The target is an SRPBCC domain-containing protein from Piscinibacter.

Target sequence: MKDDVPPPVQRQVRVALPPARAFELFTRQMGRWWPFRGHSCFDAEACDVLFDGRVGGEVTELARDGRRMTWGVLVEWQPPDGFAMRWHPGLDAAEATLLRVRFTAAADGGTEVAIHHSGWEARGAAAAEKRDQYDQGWPAALAVFAGYAAQADTRAGLQEPLQ

Starting minibinder sequence: NEEEEAFKKFFKVVKKILREELNVKSIELVAAADVEGTLYAIVRVTDADTGEPVEYIFYQTPDGKVKEHR

Modelled complex:
């Protein structure tokens, strides 16, 4: 059983924003919502994430003091439908996993945002542990994203008020 | 409606946990979401001693327990 590759993390959330706006919030506006504390290279000092939106472009975490750390490199960039990237925050590129995010139009005018995070064998002996950490982490990150999406929805009458 | 009431019950428990574990000056609900049937609350807690705001993420497990995501 030690030879088994952990299964992909597959998580999804529905938001009321149309796909182009959900894509923009998830990527170019990630710094507005990403839960940096505990989920970033610079932790409390992290303040933004920059997407160089092209195949081969870097996704970069920024700290308030100007330090930068790559999260990885885009291997697909298809706005507003999705992107994929090699994912290795704080690690060597050889340890990269594959993160794919898809934005699919829903019948009600909103968007299904789906995470597919695979390639865990690149993490070696830590593969199962890291996969399981992300299996818990992605739903939490998607919850933050969905909460911000609900606030950004220009059709505010279709949303539950926040407390 | 049922969804709004379910969230209110969940958030009441979140606030109780925070007040029991931390020296709370204030609790602000930043965002709320349902992800694959699981309720989440993103809350900003201002510490009474330091005045520093810290954001926490809480969720409700299928058996009804309320936990912090770390």

Every structure and binding outcome here is a computed prediction, and none has been measured.

Problem: What happens when Y40W is made in the binder's second strand?

Solution: The change is predicted to diminish binding greatly. Y40 lies against the target's helical P139, A140 and A143. W40 keeps those contacts, but binder V35 loses touch with P139. The larger ring may crowd its neighbor on this surface of small side chains. The starting sequence remains the working design.

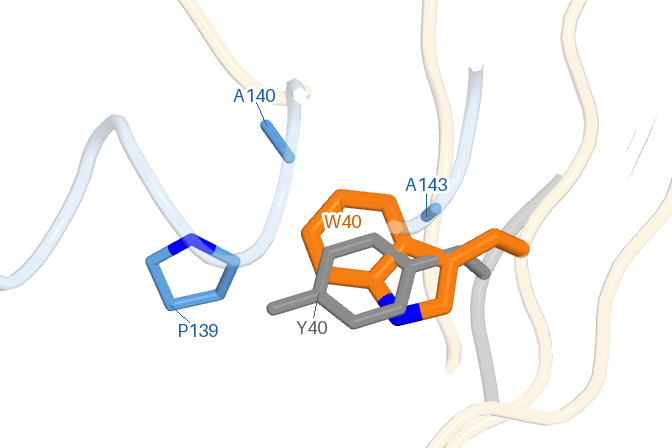
Y40W beside target P139, A140 and A143, with the old side chain gray, the new one orange and the target's residues blue. Dashes in these pictures mark polar contacts in a single prediction; the text follows the consensus of the predictions, so the two can differ.

Problem: How does the binder fare with L29F, E36A, E55I and R70Q together?

Solution: The model gives a large loss and cannot place the variant reliably, so the set is dropped. Binder E36, in a loop, forms a salt bridge with target R11 and a hydrogen bond to the backbone of target Q12. An alanine side chain can do neither. Since the other replaced residues have little or no target contact, E36A is the leading suspect, though it is not isolated.

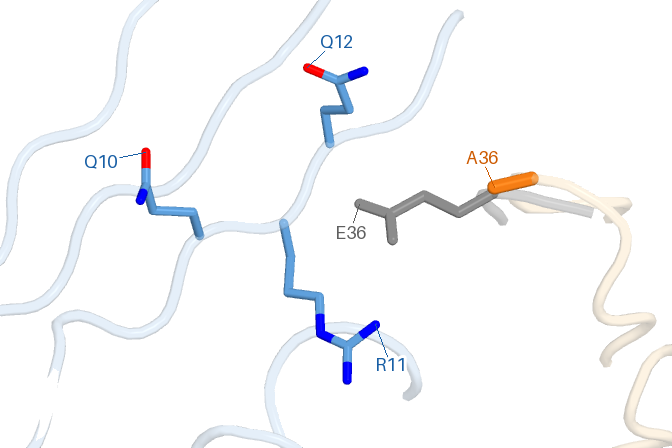
E36A near target Q10, R11 and Q12, with the variant overlaid on the working design's pose.

Problem: What follows from A32N, D34I and V35N in the binder's first strand, with I42L in its second?

Solution: This variant is far less likely to bind, by the model, and its position on the target is uncertain. Binder V35 normally rests on target P139, L142 and A143, a nonpolar patch that would poorly suit asparagine's amide. I42L also reshapes a contact with target V144, while binder A32 and D34 only graze the target. Any of these could contribute, and none is kept.

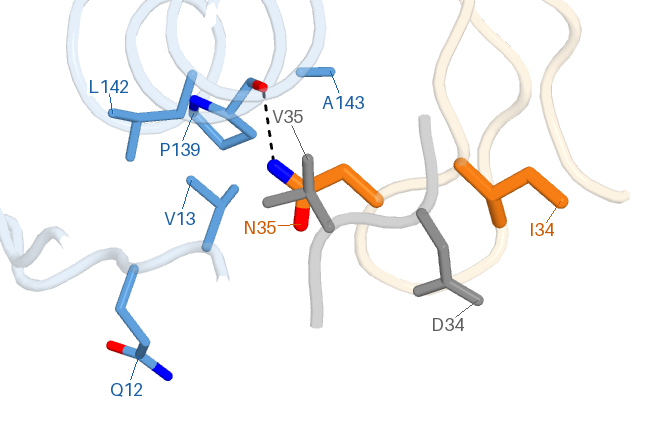
V35N and D34I with target Q12, V13, P139, L142 and A143.

Problem: What does R70T do at the binder's C-terminus?

Solution: It is predicted to be neutral. R70 only brushes target H39, and T70 makes no lasting contact, so the arginine appears to contribute little. The working design keeps R70.

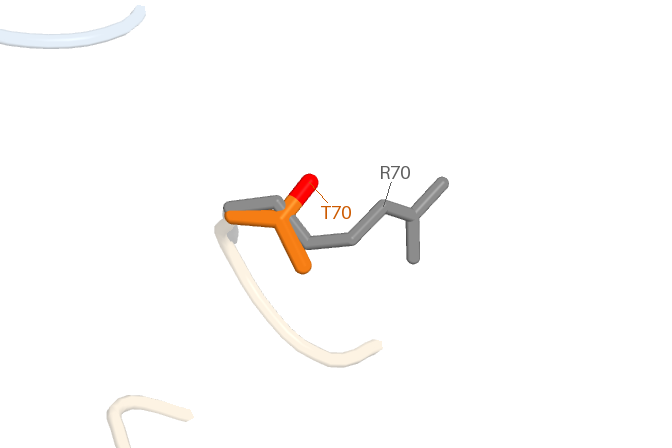
R70T, with no target residue near enough to draw.

Problem: What is the effect of combining E4A, A33L, E36D and I57T in the binder?

Solution: The combination is predicted to be very harmful, with no dependable binding arrangement, and is set aside. Aspartate keeps binder E36's charge but may be too short to reach target R11 and Q12 in the same way. Threonine offers less nonpolar surface than binder I57, which lies on target P35 and V144. Leucine adds considerable bulk where binder A33 meets target A143, and binder E4 has no steady contact. Their separate effects cannot be untangled.

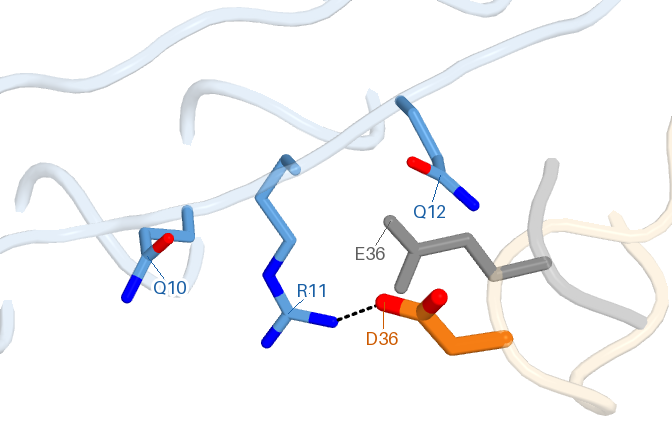
E36D beside target Q10, R11 and Q12.

Problem: How does K8H, in the binder's helix, affect the design?

Solution: The change is predicted to be harmless, but brings no gain and is not retained. Neither lysine nor histidine holds a contact with the target here. Binder R70 comes near the similarly charged target R37, without an evident cost.

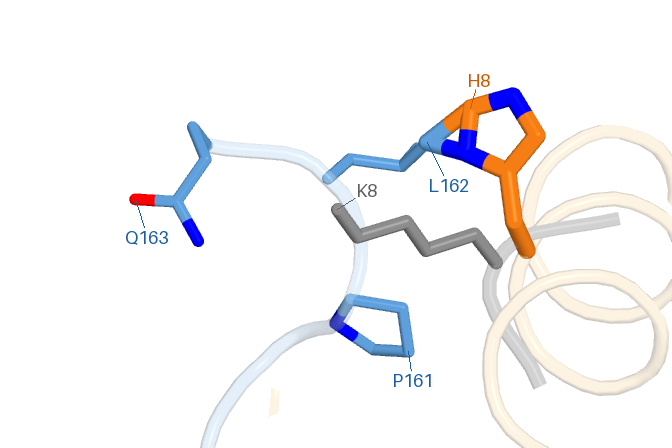
K8H with target P161, L162 and Q163.

Problem: What comes of giving the binder E4Y, V35L, E36A and H69T?

Solution: A large predicted loss results, and the model finds no convincing placement. E36A again removes the carboxylate that pairs with target R11. Leucine may fit less snugly than binder V35 against target P139, L142 and A143. H69T replaces a ring that hydrogen-bonds to target H39 and rests on target Q136 and A140. With several contacts altered at once, no single cause stands out, and the working design stays as it is.

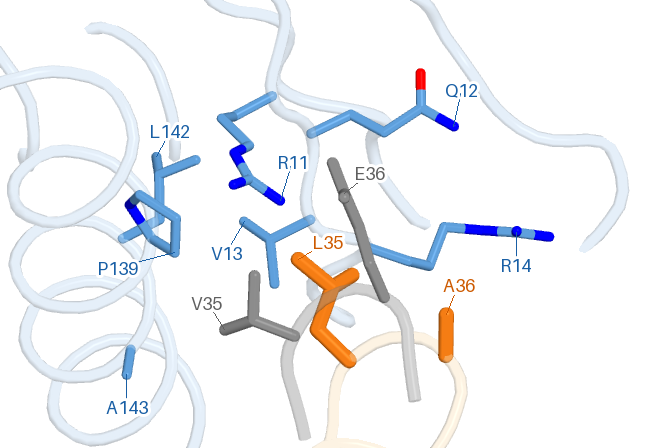
V35L and E36A overlaid on the working design's pose, near target R11, Q12, P139, L142 and A143.

Problem: How do L29V, I42V and V54I in the binder's strands perform alongside R70A?

Solution: Together they are predicted to diminish binding, and they are discarded. Binder V42 still meets target V144, I54 still lies on target R37, and V29 gains a contact with target L162. However, binder V30 loses its packing against target Y148, and A70 gives up a faint touch on target H39. The lost packing or the smaller side chain at binder position 42 might loosen the fit, but the contacts do not settle it.

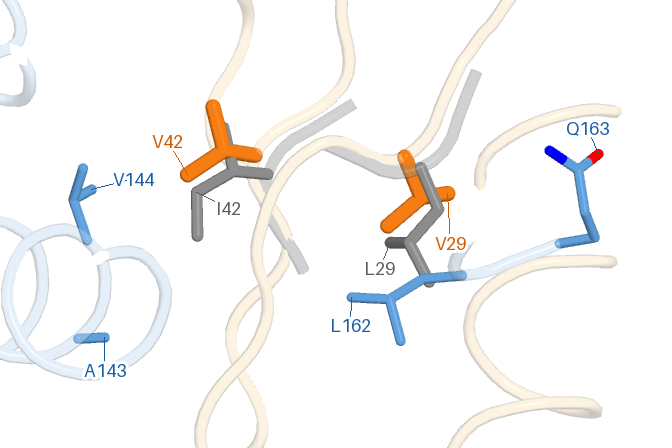
I42V and L29V with target A143, V144, L162 and Q163.

Problem: What results from the binder changes V30T, I42W, V54D and H69N?

Solution: The model rates binding as much less likely and leaves the complex poorly defined. Tryptophan may be too large for binder I42's place against target V144. Threonine adds polarity where binder V30 meets target Y148, and asparagine replaces the ring beside target H39. Aspartate could in principle pair with target R37, but it sacrifices binder V54's nonpolar packing there and is less suited to a strand. None of the changes goes forward.

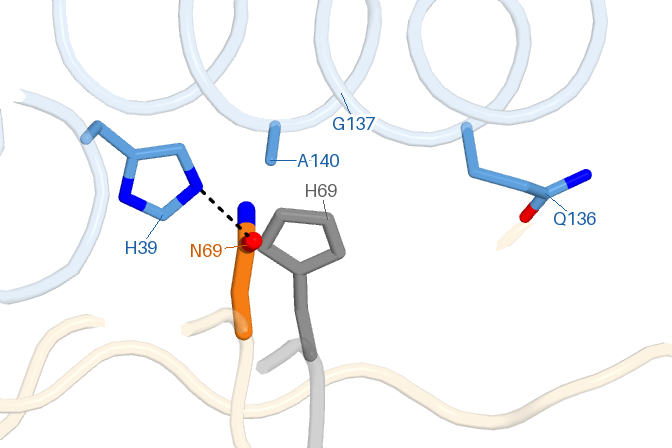
H69N among target H39, Q136, G137 and A140.

Problem: Where do N1G, Y40L, I57R and R70F take the binder?

Solution: They are predicted to be strongly deleterious, with no trustworthy docked structure, and are rejected. Y40L removes the ring covering target P139, A140 and A143. I57R puts a charge against the nonpolar target P35 and V144, near the positive target R37. These seem likelier causes than the changes at the binder's ends, which have little contact to lose.

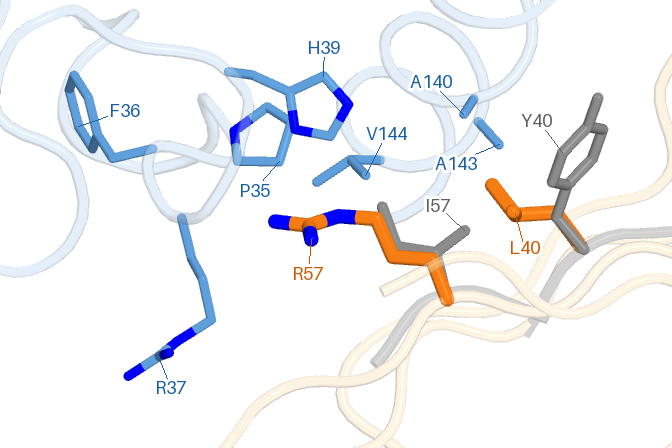
Y40L and I57R overlaid on the working design's pose, near target P35, R37, A140, A143 and V144.

Problem: What does A33V do in the binder's first strand?

Solution: It is predicted to boost binding. Binder A33 touches only target A143, whereas V33 also reaches target A146. The binder shifts, its I42 now meeting target A143 and its E55 hydrogen-bonding to target Y148. Valine suits a strand and probably fills spare room over the target's small alanines. Leucine here belonged to a predicted loss, but among other changes, so the size limit is unknown. A33V enters the working design.

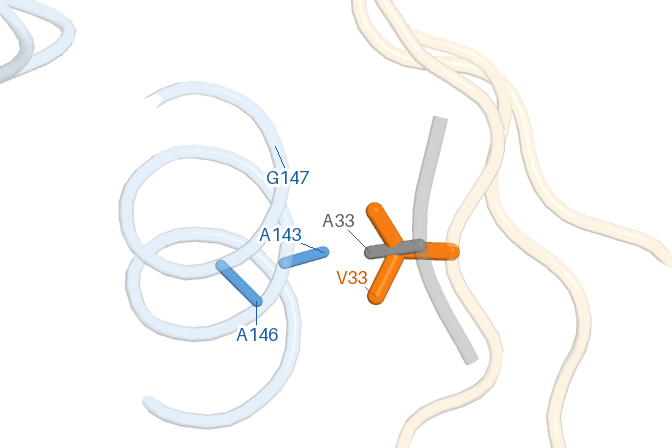
A33V beside target A143, A146 and G147.

Problem: With V33 in place, what do V30L, V54I, E55M and Y56R do to the binder?

Solution: The set gives a predicted gain, and all of it joins the working design. In the third strand, binder M55 trades the glutamate's hydrogen bond to target Y148 for packing on target P35 and V144. Binder I54 stays against target R37, which gains a salt bridge with binder E52, while R56 loses the tyrosine's light touch on R37. Binder L30 only skims target Q151 and L162, giving up the valine's packing on Y148 and backbone hydrogen bond to Q151.

Methionine's flexible, nonpolar chain and the new salt bridge plausibly outweigh those losses, but no single change can be credited. V54I also appeared in an earlier predicted loss.

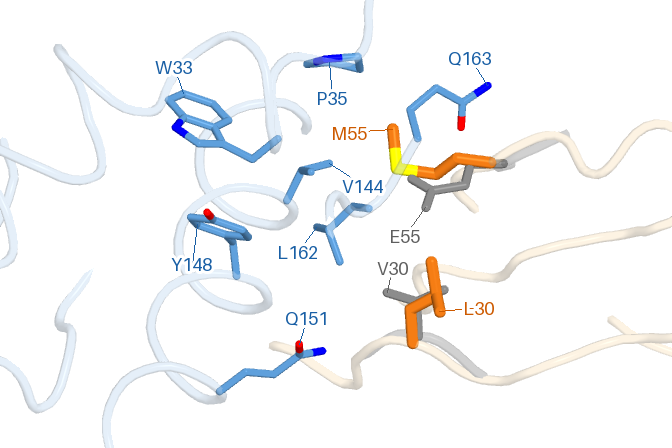
E55M and V30L with target W33, P35, V144, Y148, Q151 and L162.

Problem: How does this binder respond to E36L, I54D, M55H and R70D?

Solution: Predicted binding falls sharply, and the model no longer settles on a placement. Leucine cannot reproduce binder E36's polar bonds to target R11 and Q12. Binder D54 and H55 bring polar groups where I54 lay along target R37 and M55 covered target P35 and V144. Whatever attraction the new aspartates might have for R37 does not rescue the set, which is dropped.

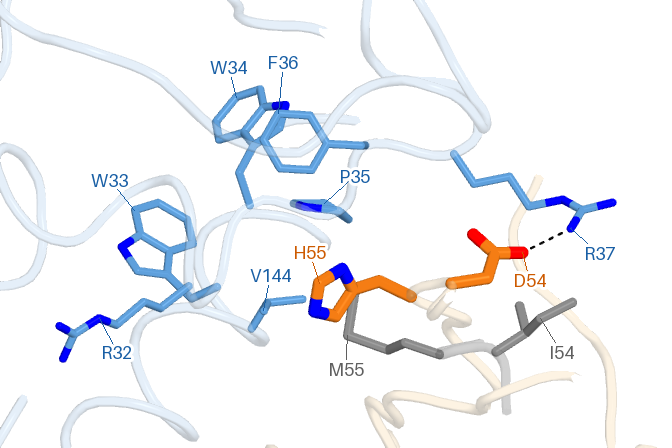
M55H and I54D near target W33, P35, R37 and V144.

Problem: What is the outcome of L30R, E36D, I42K and I57D in the binder?

Solution: The set is predicted to be highly deleterious and yields no reliable complex. Binder I42 sits on target A143 and V144, and binder I57 on target P35 and V144. Burying lysine and aspartate there would probably be costly, because both must shed water. E36D also shortens the reach toward target R11, while L30R alters only a marginal contact. The working design is unchanged.

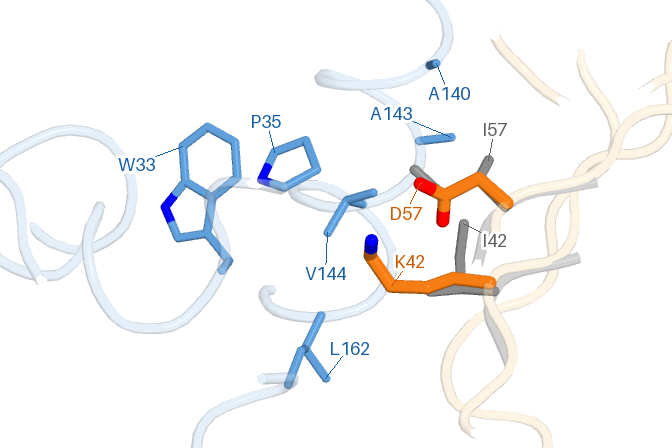
I42K and I57D overlaid on the working design's pose, near target P35, A140, A143 and V144.

Problem: What does H69N do on its own, near the binder's C-terminus?

Solution: Its predicted effect is neutral. Binder N69 preserves the hydrogen bond to target H39 and the contact with target A140, losing the ring's packing on H39. A polar amide seems sufficient here, which suggests that the earlier loss involving H69N arose from the accompanying changes. The working design keeps H69.

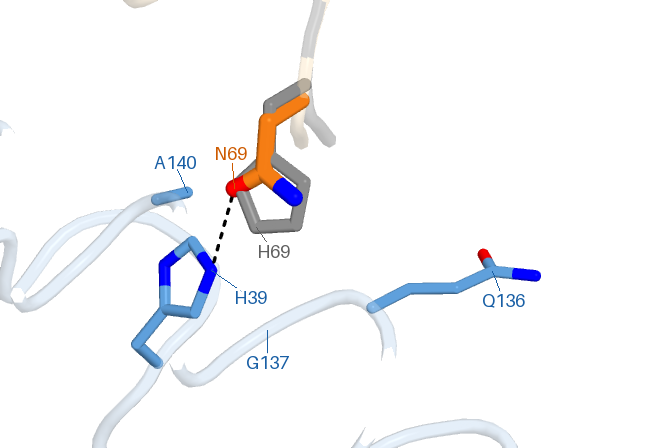
H69N with target H39, Q136, G137 and A140.

Problem: How does L22Q, in a binder loop, bear on binding?

Solution: By the model, binding is about as likely as before. Neither side chain engages the target consistently, so the added polarity has no apparent partner to gain or disturb. L22 stays.

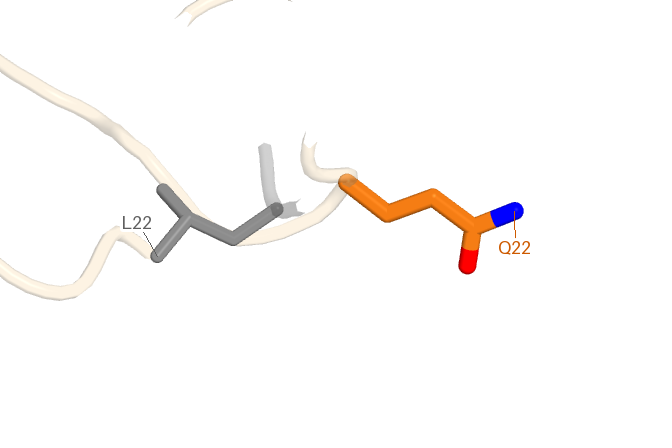
L22Q, with no target residue within drawing range.

Problem: What happens with K8A in the binder's helix?

Solution: The change is predicted to be harmless and is not adopted. Like lysine and histidine, alanine makes no steady target contact here, suggesting that this position matters little to the interface.

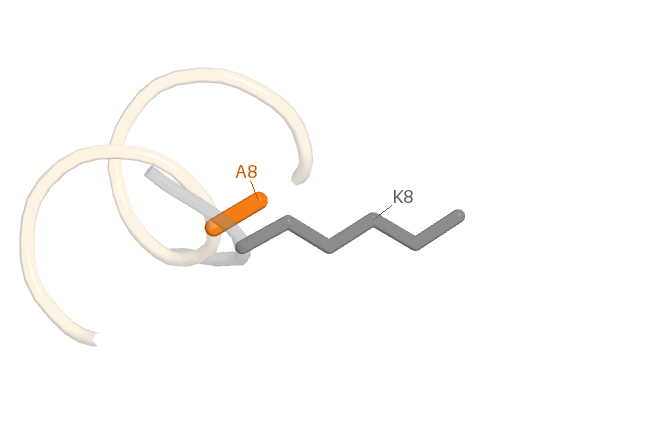
K8A, with no target residue close enough to show.

The best design overall carries V30L, A33V, V54I, E55M and Y56R. By the model, it is far more likely to bind than the starting design, and its interface is predicted with confidence.

Final sequence: NEEEEAFKKFFKVVKKILREELNVKSIELLAAVDVEGTLYAIVRVTDADTGEPIMRIFYQTPDGKVKEHR

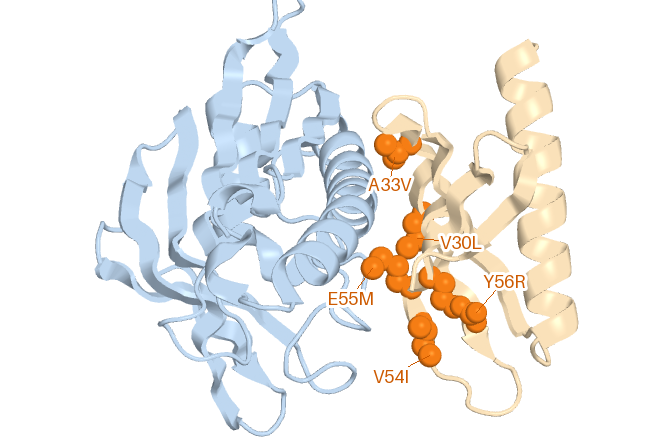
The whole final complex, with the target pale blue, the binder pale orange and side chains that differ from the start as orange spheres.

The predictions favor a binder that lays closely fitted, mostly nonpolar side chains across the target's helical surface from P139 to G147 and the nearby P35. Binder A31 meets target G147, V33 covers A143 and A146, and V35 and Y40 share P139 and A143. Binder I42, M55 and I57 gather around target V144. The clearest evidence from single changes is for valine over alanine at binder position 33 and tyrosine over tryptophan at 40.

Around this core, the predictions favor glutamate at binder position 36 for target R11 and Q12, and nonpolar I54 with acidic E52 for target R37. Binder position 69 can use histidine or asparagine to hydrogen-bond to target H39. Binder positions 8, 22 and 70 tolerate the single changes tried.

The models argue against extra bulk at binder position 40. They also disfavor charged or polar replacements at 35, 42, 54 and 57, and shortening or neutralizing E36, although these warnings rest on steps that combine several changes.